# An antibody Fv against a putative Fis-like DNA-binding protein

The starting design is an antibody Fv whose heavy chain (HC) and light chain (LC) sit across helices and neighboring loops of a putative Fis-like DNA-binding protein.

Target sequence: MNRRIRLNGSNEIGRSVEKSLDEYFRKLDGEPAHNVYEMVIGHVERALLSSIMERAGHNQTHAADMLGMNRNTLRAKLVKYKLA

Starting design: VH: EVQLVESGGGLVQPGGSLRLSCAASGFVFSIFLMNWVRQAPGKGLEWVGEIHGSVDGGTTHYAESVKGRFTISRDDSKNSLYLQMNSLKTEDTAVYYCARAPPPWATNPDDPSSRMPWGQGTTVTVSS VL: DIVMTQTPLSLSVTPGQPASISCKSSQSLDDEVAALILNWVLQKPGQSPQRLIYEVSKRDSGVPDRFSGSGSGTDFTLKISRVEAEDVGVYYCMQTALTSTFGQGTKLEIK

Predicted starting complex, target first:
């Protein structure tokens, strides 16, 4: 049974997650799924940080302000995702 | 079961080219950062480079010693990682390993995705 | 690139005795950064490398608790509380920041 929850069409972030999950489960090809929550949140967070860093001209203080995030927290996350 | 199998090693003359492959199975290849690591005879491990998962844009980084000469690529439809080596030098002689990097969110050691499997290696010899 | 310097480069240890391997980074690593990028790798004779420790002190799956990692700043340590015959091999510290680098390796032998 492959029932899934469909998100409202007005939520483009949610639709992208749904699409990525569909692809992920298709590629599993019978393998057990692991850490889906952390996987999804991690990919979204990396994309957000990468995008905001570009918009901030790679200035970490500016990017931290845009994100509403402490500068030291942002620096640790950038290292975590290999973005700086 | 996660498996990584390198192939394509051999004997090549200085200035020549060679393409290595790493066949992956047992995991969703497209989400993982992949590494190439080499080991010259009787020497230690040297990181060669990496390629990010396609879902993360497939960005590459290289060790300074190979930058401009080596190119890492991936083909998710074939679950395969590649290393194109050009302008080979005798100091490139080594066993070449591929290795899967854990994603940054995989911090639980009991999670199979937090592991770092390595292949068995393929040997490249650059000699006149 | 961050240079990782290991000492000693070779160790001979009587079975049952402790061993300690030091790794120094050429740049200071904040505790938060070190907790993300500092690993230890073992290569047993005739085998592929295998990760032992990640995030400074976390043991990989199946790694015995006689192995422990610690450190901060520029100084990191791998300890084996009681060396066993199966522990022979070459131990590497490794950092995985934007680029990755290995230490020179420390060869552990049984005396």
């Amino acid at each position: 049974m492959n029932r899934r929850i469909r998100l409202n069409g007005s939520n483009e972030i949610g639709r992208s997650v749904e699409k990525s999950l569909d692809e992920y489960f298709r590629k599993l090809d019978g393998e057990p799924a692991h850490n889906v929550y952390e996987m999804v949140i991690g990919h979204v967070e990396r994309a957000l940080l990468s995008s905001i860093m570009e918009r901030a001209g790679h200035n970490q203080t500016h990017a931290a302000d845009m994100l509403g995030m402490n500068r030291n927290t942002l620096r640790a996350k950038l290292v975590k995702y290999k973005l700086a | 079961e996660v498996q990584l199998v390198e192939s394509g090693g051999g004997l090549v003359q200085p200035g020549g080219s060679l393409r290595l492959s790493c066949a992956a199975s047992g995991f969703v290849f497209s989400i993982f950062l992949m590494n190439w690591v080499r080991q010259a005879p009787g020497k230690g491990l040297e990181w060669v480079g990496e390629i990010h998962g396609s879902v993360d844009g497939g960005t590459t980084h290289y060790a300074e010693s190979v930058k401009g000469r080596f190119t890492i690529s991936r083909d998710d439809s074939k679950n395969s990682l590649y290393l194109q080596m050009n302008s080979l030098k005798t100091e490139d002689t080594a066993v070449y390993y591929c290795a899967r990097a854990p994603p940054p969110w995989a911090t639980n050691p009991d999670d199979p995705s937090s592991r770092m499997p390595w292949g068995q290696g393929t040997t490249v010899t650059v000699s006149s | 690139d961050i240079v990782m310097t290991q000492t000693p480069l070779s160790l001979s240890v009587t079975p049952g005795q402790p061993a300690s391997i030091s790794c120094k980074s050429s740049q200071s690593l904040d505790d938060e950064v070190a907790a993300l990028i500092l690993n230890w790798v073992l290569q047993k004779p005739g085998q592929s490398p295998q990760r032992l420790i990640y995030e400074v002190s976390k043991r990989d799956s199946g790694v015995p608790d006689r192995f422990s990692g610690s450190g901060s700043g520029t100084d990191f340590t791998l300890k084996i509380s009681r060396v066993e015959a199966e522990d022979v091999g070459v131990y590497y510290c490794m950092q995985t920041a934007l680029t990755s680098t290995f230490g020179q390796g420390t060869k552990l032998e049984i005396k």

Every structure and binding effect described here is computed rather than measured. Numbering is sequential along each chain, and residues marked HC or LC belong to the binder.

CDR-H1 lies against target Y24, K27, L28 and M39, while CDR-H2 meets target H43 and R46. In CDR-H3, HC W105 rests on the helical surface formed by target E38, M39, G42 and H43, and nearby residues reach target H34 and N35. CDR-L1 covers target R75, V79 and K80. Both chains surround target K82, which forms a salt bridge with HC E50.

Each step makes one substitution in the parent, meaning the best design so far.

## LC I37→Y

The LC I37→Y variant is a better binder than the parent: agree or disagree? Disagree; it is predicted to bind worse.

The CDR-L1 isoleucine only grazes target V79. A bulky aromatic ring may disturb the loop's own packing, but the variant cannot be placed reliably on the target, so the cause is uncertain.

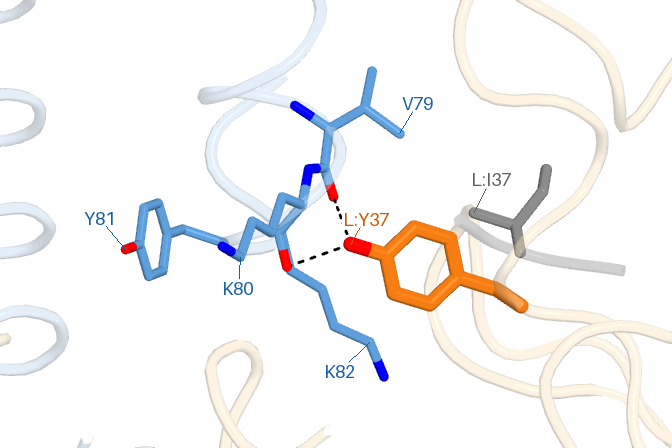
LC I37→Y is shown with the old side chain in gray, the new one in orange, and target V79, K80, Y81 and K82 in blue. In every panel, a dashed line is a polar contact in that particular model; some don't hold up in repeat predictions, and the text doesn't count them.

## HC D111→N

How does HC D111→N alter the interaction with the target? The predicted interaction is diminished.

This CDR-H3 aspartate lies against target N35 and hydrogen-bonds to it. Asparagine keeps the size but removes the charge and turns an acceptor into a donor. That suggests the carboxylate matters, although the variant's binding geometry is too uncertain to show how.

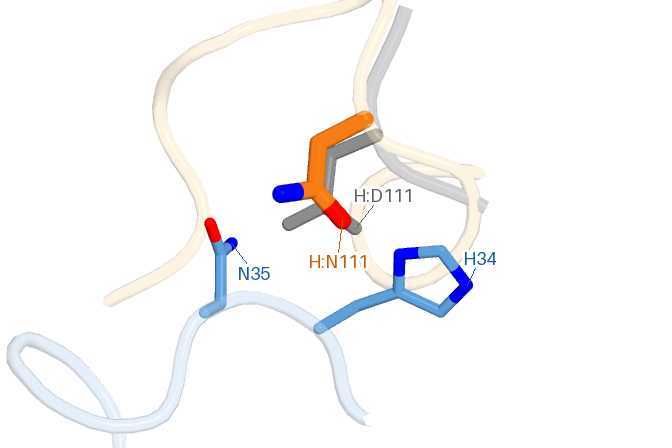
HC D111→N is shown beside target H34 and N35.

## HC P104→L

If you were to order HC P104→L, should you expect better or worse binding than the parent's? Worse; predicted binding drops.

The proline nestles against target K80 and Y81 while restricting the CDR-H3 backbone. Leucine is also nonpolar, but larger and more flexible, and may unsettle the loop beside HC W105. No dependable model of the complex emerges.

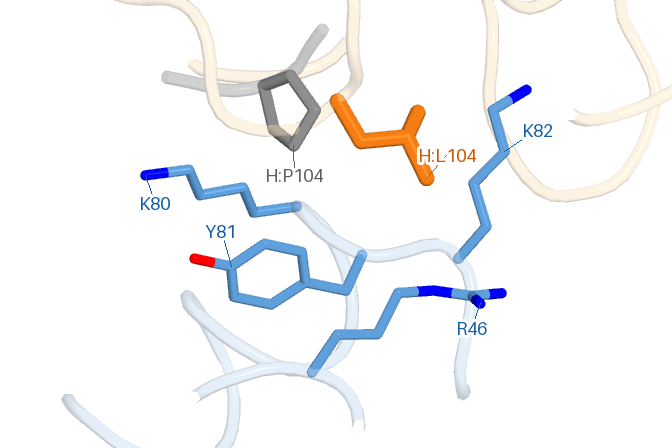
HC P104→L appears with target R46, K80, Y81 and K82.

## LC L36→V

In which direction does LC L36→V push binding? Downward, according to the prediction.

The CDR-L1 leucine rests on target V79 and K80, whose hydrocarbon portions suit a nonpolar partner. The shorter valine may fail to reach them, though its contacts cannot be assigned with confidence.

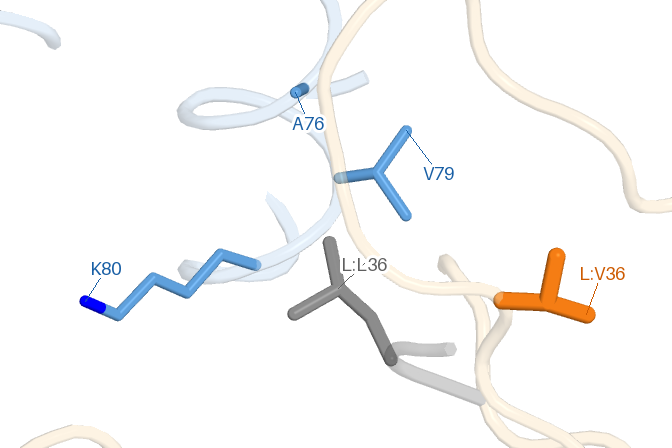
LC L36→V is overlaid on the parent's pose, near target A76, V79 and K80.

## HC P104→Q

What is the binding verdict on HC P104→Q? Unfavorable, with weaker computed binding.

Glutamine puts a flexible polar chain where proline meets target K80 and Y81, and the variant's placement is unresolved. Since both polar and nonpolar replacements fall short, proline's compact, constrained ring is probably what counts.

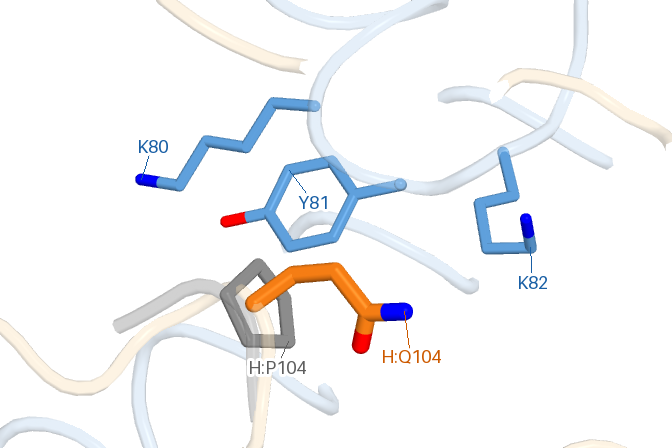
HC P104→Q is drawn with target K80, Y81 and K82.

## LC I37→D

Would you agree that LC I37→D makes a better binder than the parent? The prediction disagrees; it binds worse in the model.

Aspartate brings charge to a position that only brushes target V79, and no trustworthy arrangement of the complex results. Together with the tyrosine result, this hints that isoleucine supports the shape of CDR-L1. The starting design remains the parent.

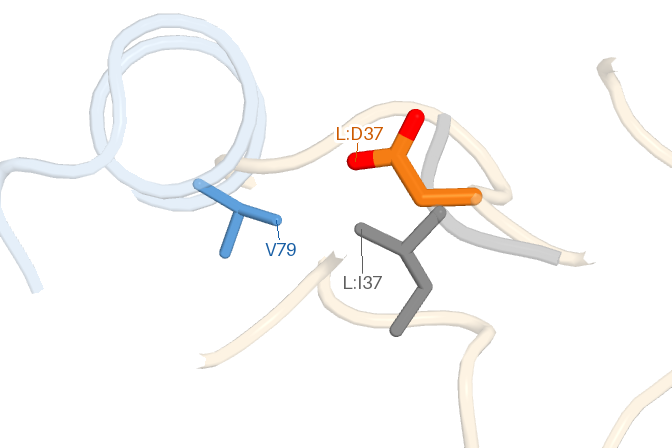
LC I37→D is superimposed on the parent's pose beside target V79.

## LC A97→R

What does LC A97→R do to the interaction? It enhances it in the prediction, and the variant becomes the parent.

The CDR-L3 alanine hydrogen-bonds to target K82 through its backbone. Arginine keeps that bond and extends far enough to lie against target V79. It also brings positive charge near target R75, but the added packing apparently outweighs any repulsion.

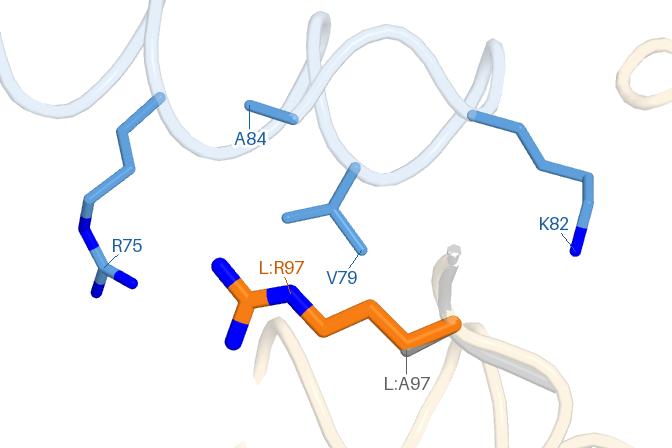
LC A97→R is shown among target R75, V79, K82 and A84.

## HC S113→H

Suppose you are considering ordering HC S113→H: does it bind better or worse than the parent? Better; predicted binding improves, and the substitution is carried forward.

The small CDR-H3 serine has no lasting contact with the target, whereas histidine's ring reaches target H34. HC W105 also gains packing against target N35 and a hydrogen bond to target H43, so some of the benefit may come from how the whole loop settles.

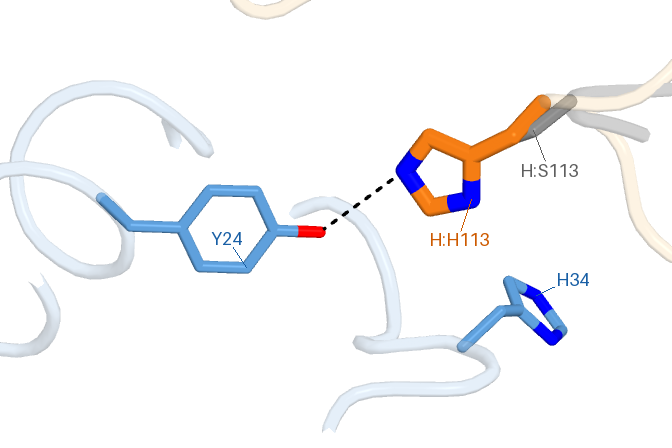
HC S113→H appears beside target Y24 and H34.

## HC I31→M

Which way does HC I31→M move binding? Downward in the prediction, so isoleucine stays.

In this parent, the CDR-H1 isoleucine only skims target Y24, M39 and H43. The longer methionine makes fuller contact with target Y24 and M39, but HC W105 loses its hydrogen bond to target H43. The local gain may come at the tryptophan's expense.

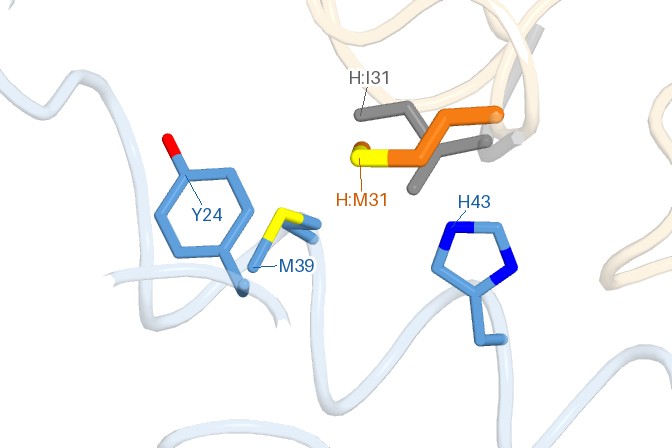
HC I31→M is drawn with target Y24, M39 and H43.

## HC D111→N in the current parent

What is the verdict on HC D111→N in this background? Strongly unfavorable, with far weaker predicted binding.

Asparagine preserves the packing and hydrogen bond with target N35 and adds a hydrogen bond to target E38. Elsewhere, however, HC H52 loses its hydrogen bond to target R46, and HC W105 loses its packing on target N35 and its bond to target H43. The aspartate, which is retained, may help organize the wider interface.

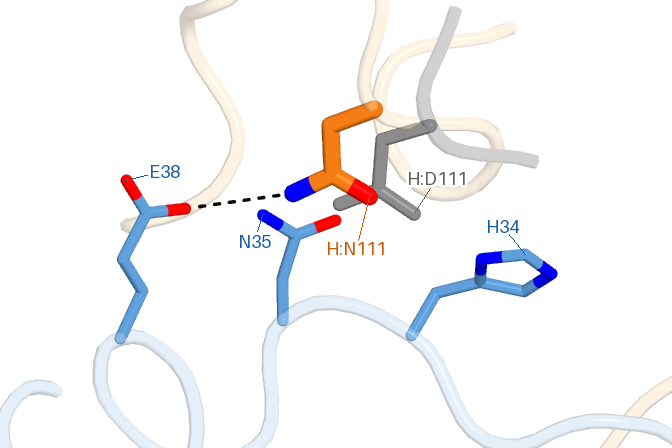
HC D111→N is shown with target H34, N35 and E38.

## HC A106→Y

HC A106→Y binds better than the parent: agree or disagree? Disagree; it is predicted to bind far worse.

The CDR-H3 alanine scarcely meets target N35, while tyrosine presses against target N35, E38 and M39. Next door, HC W105 trades packing on target N35 and M39 for target K80 and Y81, and gains a hydrogen bond to the backbone of target E38. HC P104 loses its packing on target Y81. The large ring seems to push the tryptophan out of its seat.

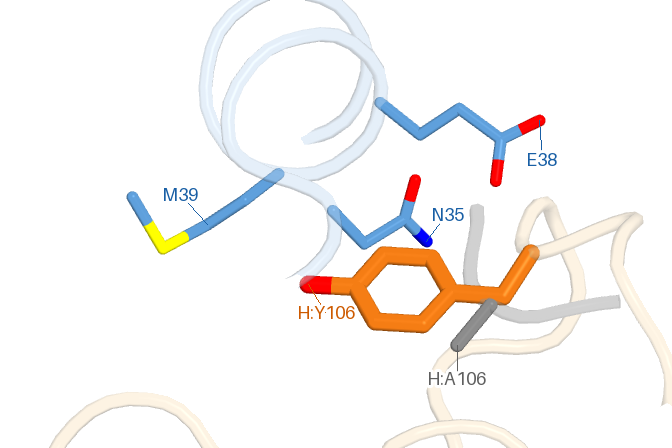
HC A106→Y appears against target N35, E38 and M39.

## HC S30→D

How does HC S30→D change the interaction? The computed interaction is enhanced, making this variant the parent.

The CDR-H1 serine hydrogen-bonds to target K27. Aspartate packs against that lysine and forms a salt bridge with it. Giving the positive side chain a negative partner plausibly explains the gain.

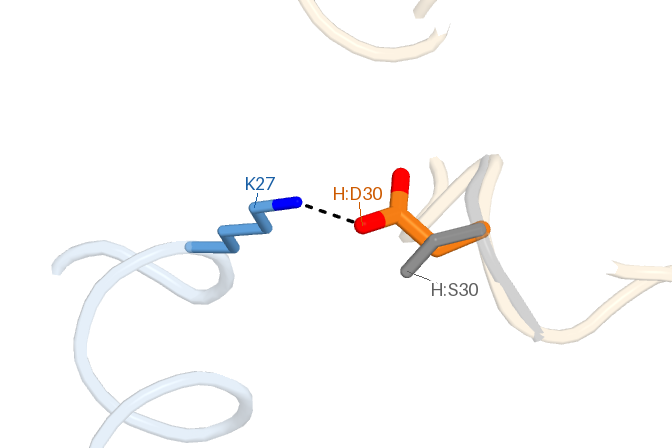
HC S30→D is shown next to target K27.

## HC H52→Y

Before ordering HC H52→Y, would you expect it to bind better or worse than the parent? Worse; modelled binding drops.

The CDR-H2 histidine hydrogen-bonds to target R46 and leans on target K82. Tyrosine touches both but bonds to the backbone of target Y81 instead, while LC R97 loses its backbone hydrogen bond to target K82. The larger ring may fit poorly where the chains converge.

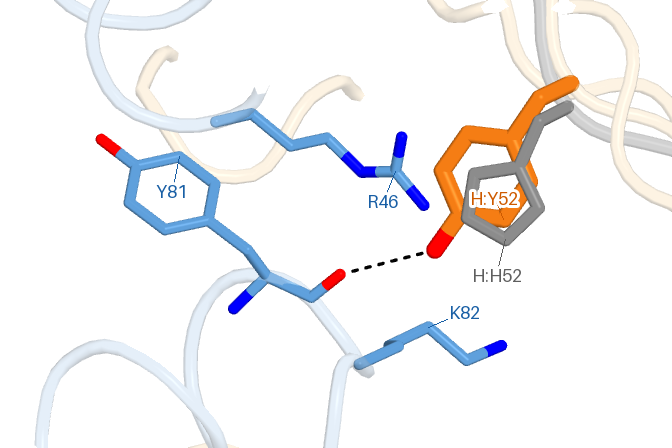
HC H52→Y is drawn among target R46, Y81 and K82.

## HC D56→Y

In which direction does HC D56→Y push binding? Sharply downward, by prediction.

Tyrosine keeps this CDR-H2 position's packing and backbone hydrogen bond with target R46, but replaces aspartate's hydrogen bond to target H43 with packing alone. HC W105 loses both its bond to target H43 and its packing there. A new hydrogen bond from HC H113 to target Y24 apparently cannot compensate, suggesting that a short polar side chain fits best here.

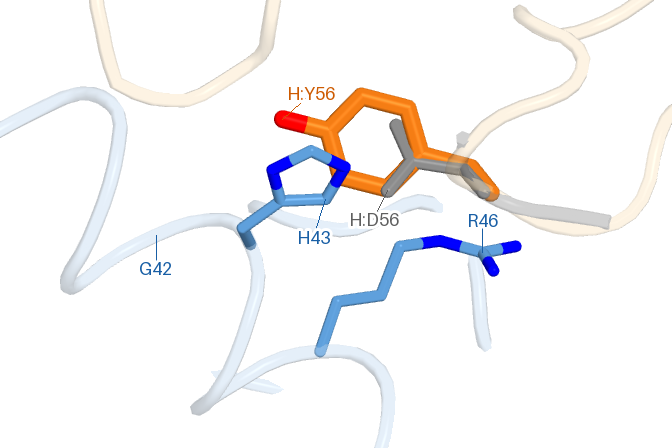
HC D56→Y appears with target G42, H43 and R46.

## LC L36→Y

What is the binding verdict on LC L36→Y? Indifferent, with no real predicted change, so the parent keeps leucine.

Tyrosine covers target V79 and K80 just as leucine does. Considering the valine result, this position seems to need sufficient reach while gaining nothing from further bulk.

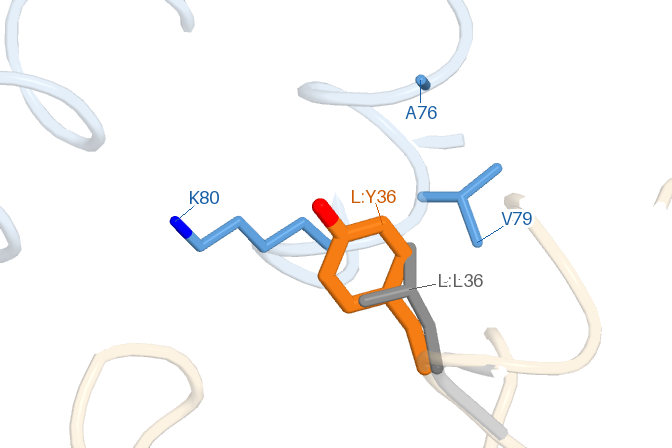
LC L36→Y is shown beside target A76, V79 and K80.

## HC H113→D

Would you agree that HC H113→D improves on the parent? The prediction disagrees, giving far worse binding.

Aspartate still contacts target H34 and even adds a hydrogen bond to it. Yet HC W105 loses its bond to target H43, and HC D111 stops packing against target N35. Another negative charge so near HC D111 may distort CDR-H3, or the loop may depend on histidine's ring.

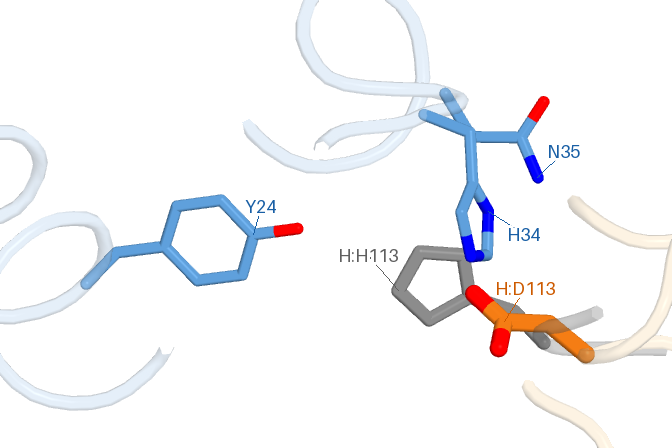
HC H113→D is drawn with target Y24, H34 and N35.

## The resulting design

The best design of the series carries HC S30→D / HC S113→H / LC A97→R. It is predicted to bind far better than the start, and its interface is modelled with moderate confidence. In this complex, LC R97 also hydrogen-bonds to the backbone of target A84.

Final design: VH: EVQLVESGGGLVQPGGSLRLSCAASGFVFDIFLMNWVRQAPGKGLEWVGEIHGSVDGGTTHYAESVKGRFTISRDDSKNSLYLQMNSLKTEDTAVYYCARAPPPWATNPDDPHSRMPWGQGTTVTVSS VL: DIVMTQTPLSLSVTPGQPASISCKSSQSLDDEVAALILNWVLQKPGQSPQRLIYEVSKRDSGVPDRFSGSGSGTDFTLKISRVEAEDVGVYYCMQTRLTSTFGQGTKLEIK

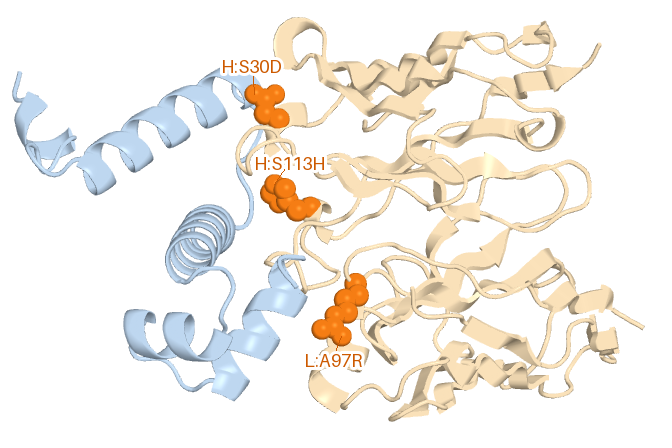
The final complex shows the target in pale blue, the binder in pale orange, and the side chains that differ from the start as orange spheres.

## What this target wants from a binder

The predictions favor an interface built around HC W105 on the helix bearing target M39 and H43, with HC E50, HC H52 and CDR-L3 gathered around target K82. HC W105 and HC E50 are never substituted, so their importance is inferred from contacts.

Around that core, they favor an acidic residue at HC 30 for target K27, histidine at HC 113 for target H34, and arginine's long chain at LC 97 for target V79. LC 36 needs the reach of leucine or tyrosine. Aspartate is preferred at HC 56 and HC 111, facing target H43 and N35, and histidine at HC 52, facing target R46. Proline at HC 104, alanine at HC 106 and isoleucine at HC 31 and LC 37 are best kept.

The predictions argue against tyrosine's bulk at HC 52, HC 56 or HC 106, removing the charge at HC 111, and adding a negative charge at HC 113. Above all, they disfavor new local contacts that come at the cost of HC W105's packing or its hydrogen bond to target H43.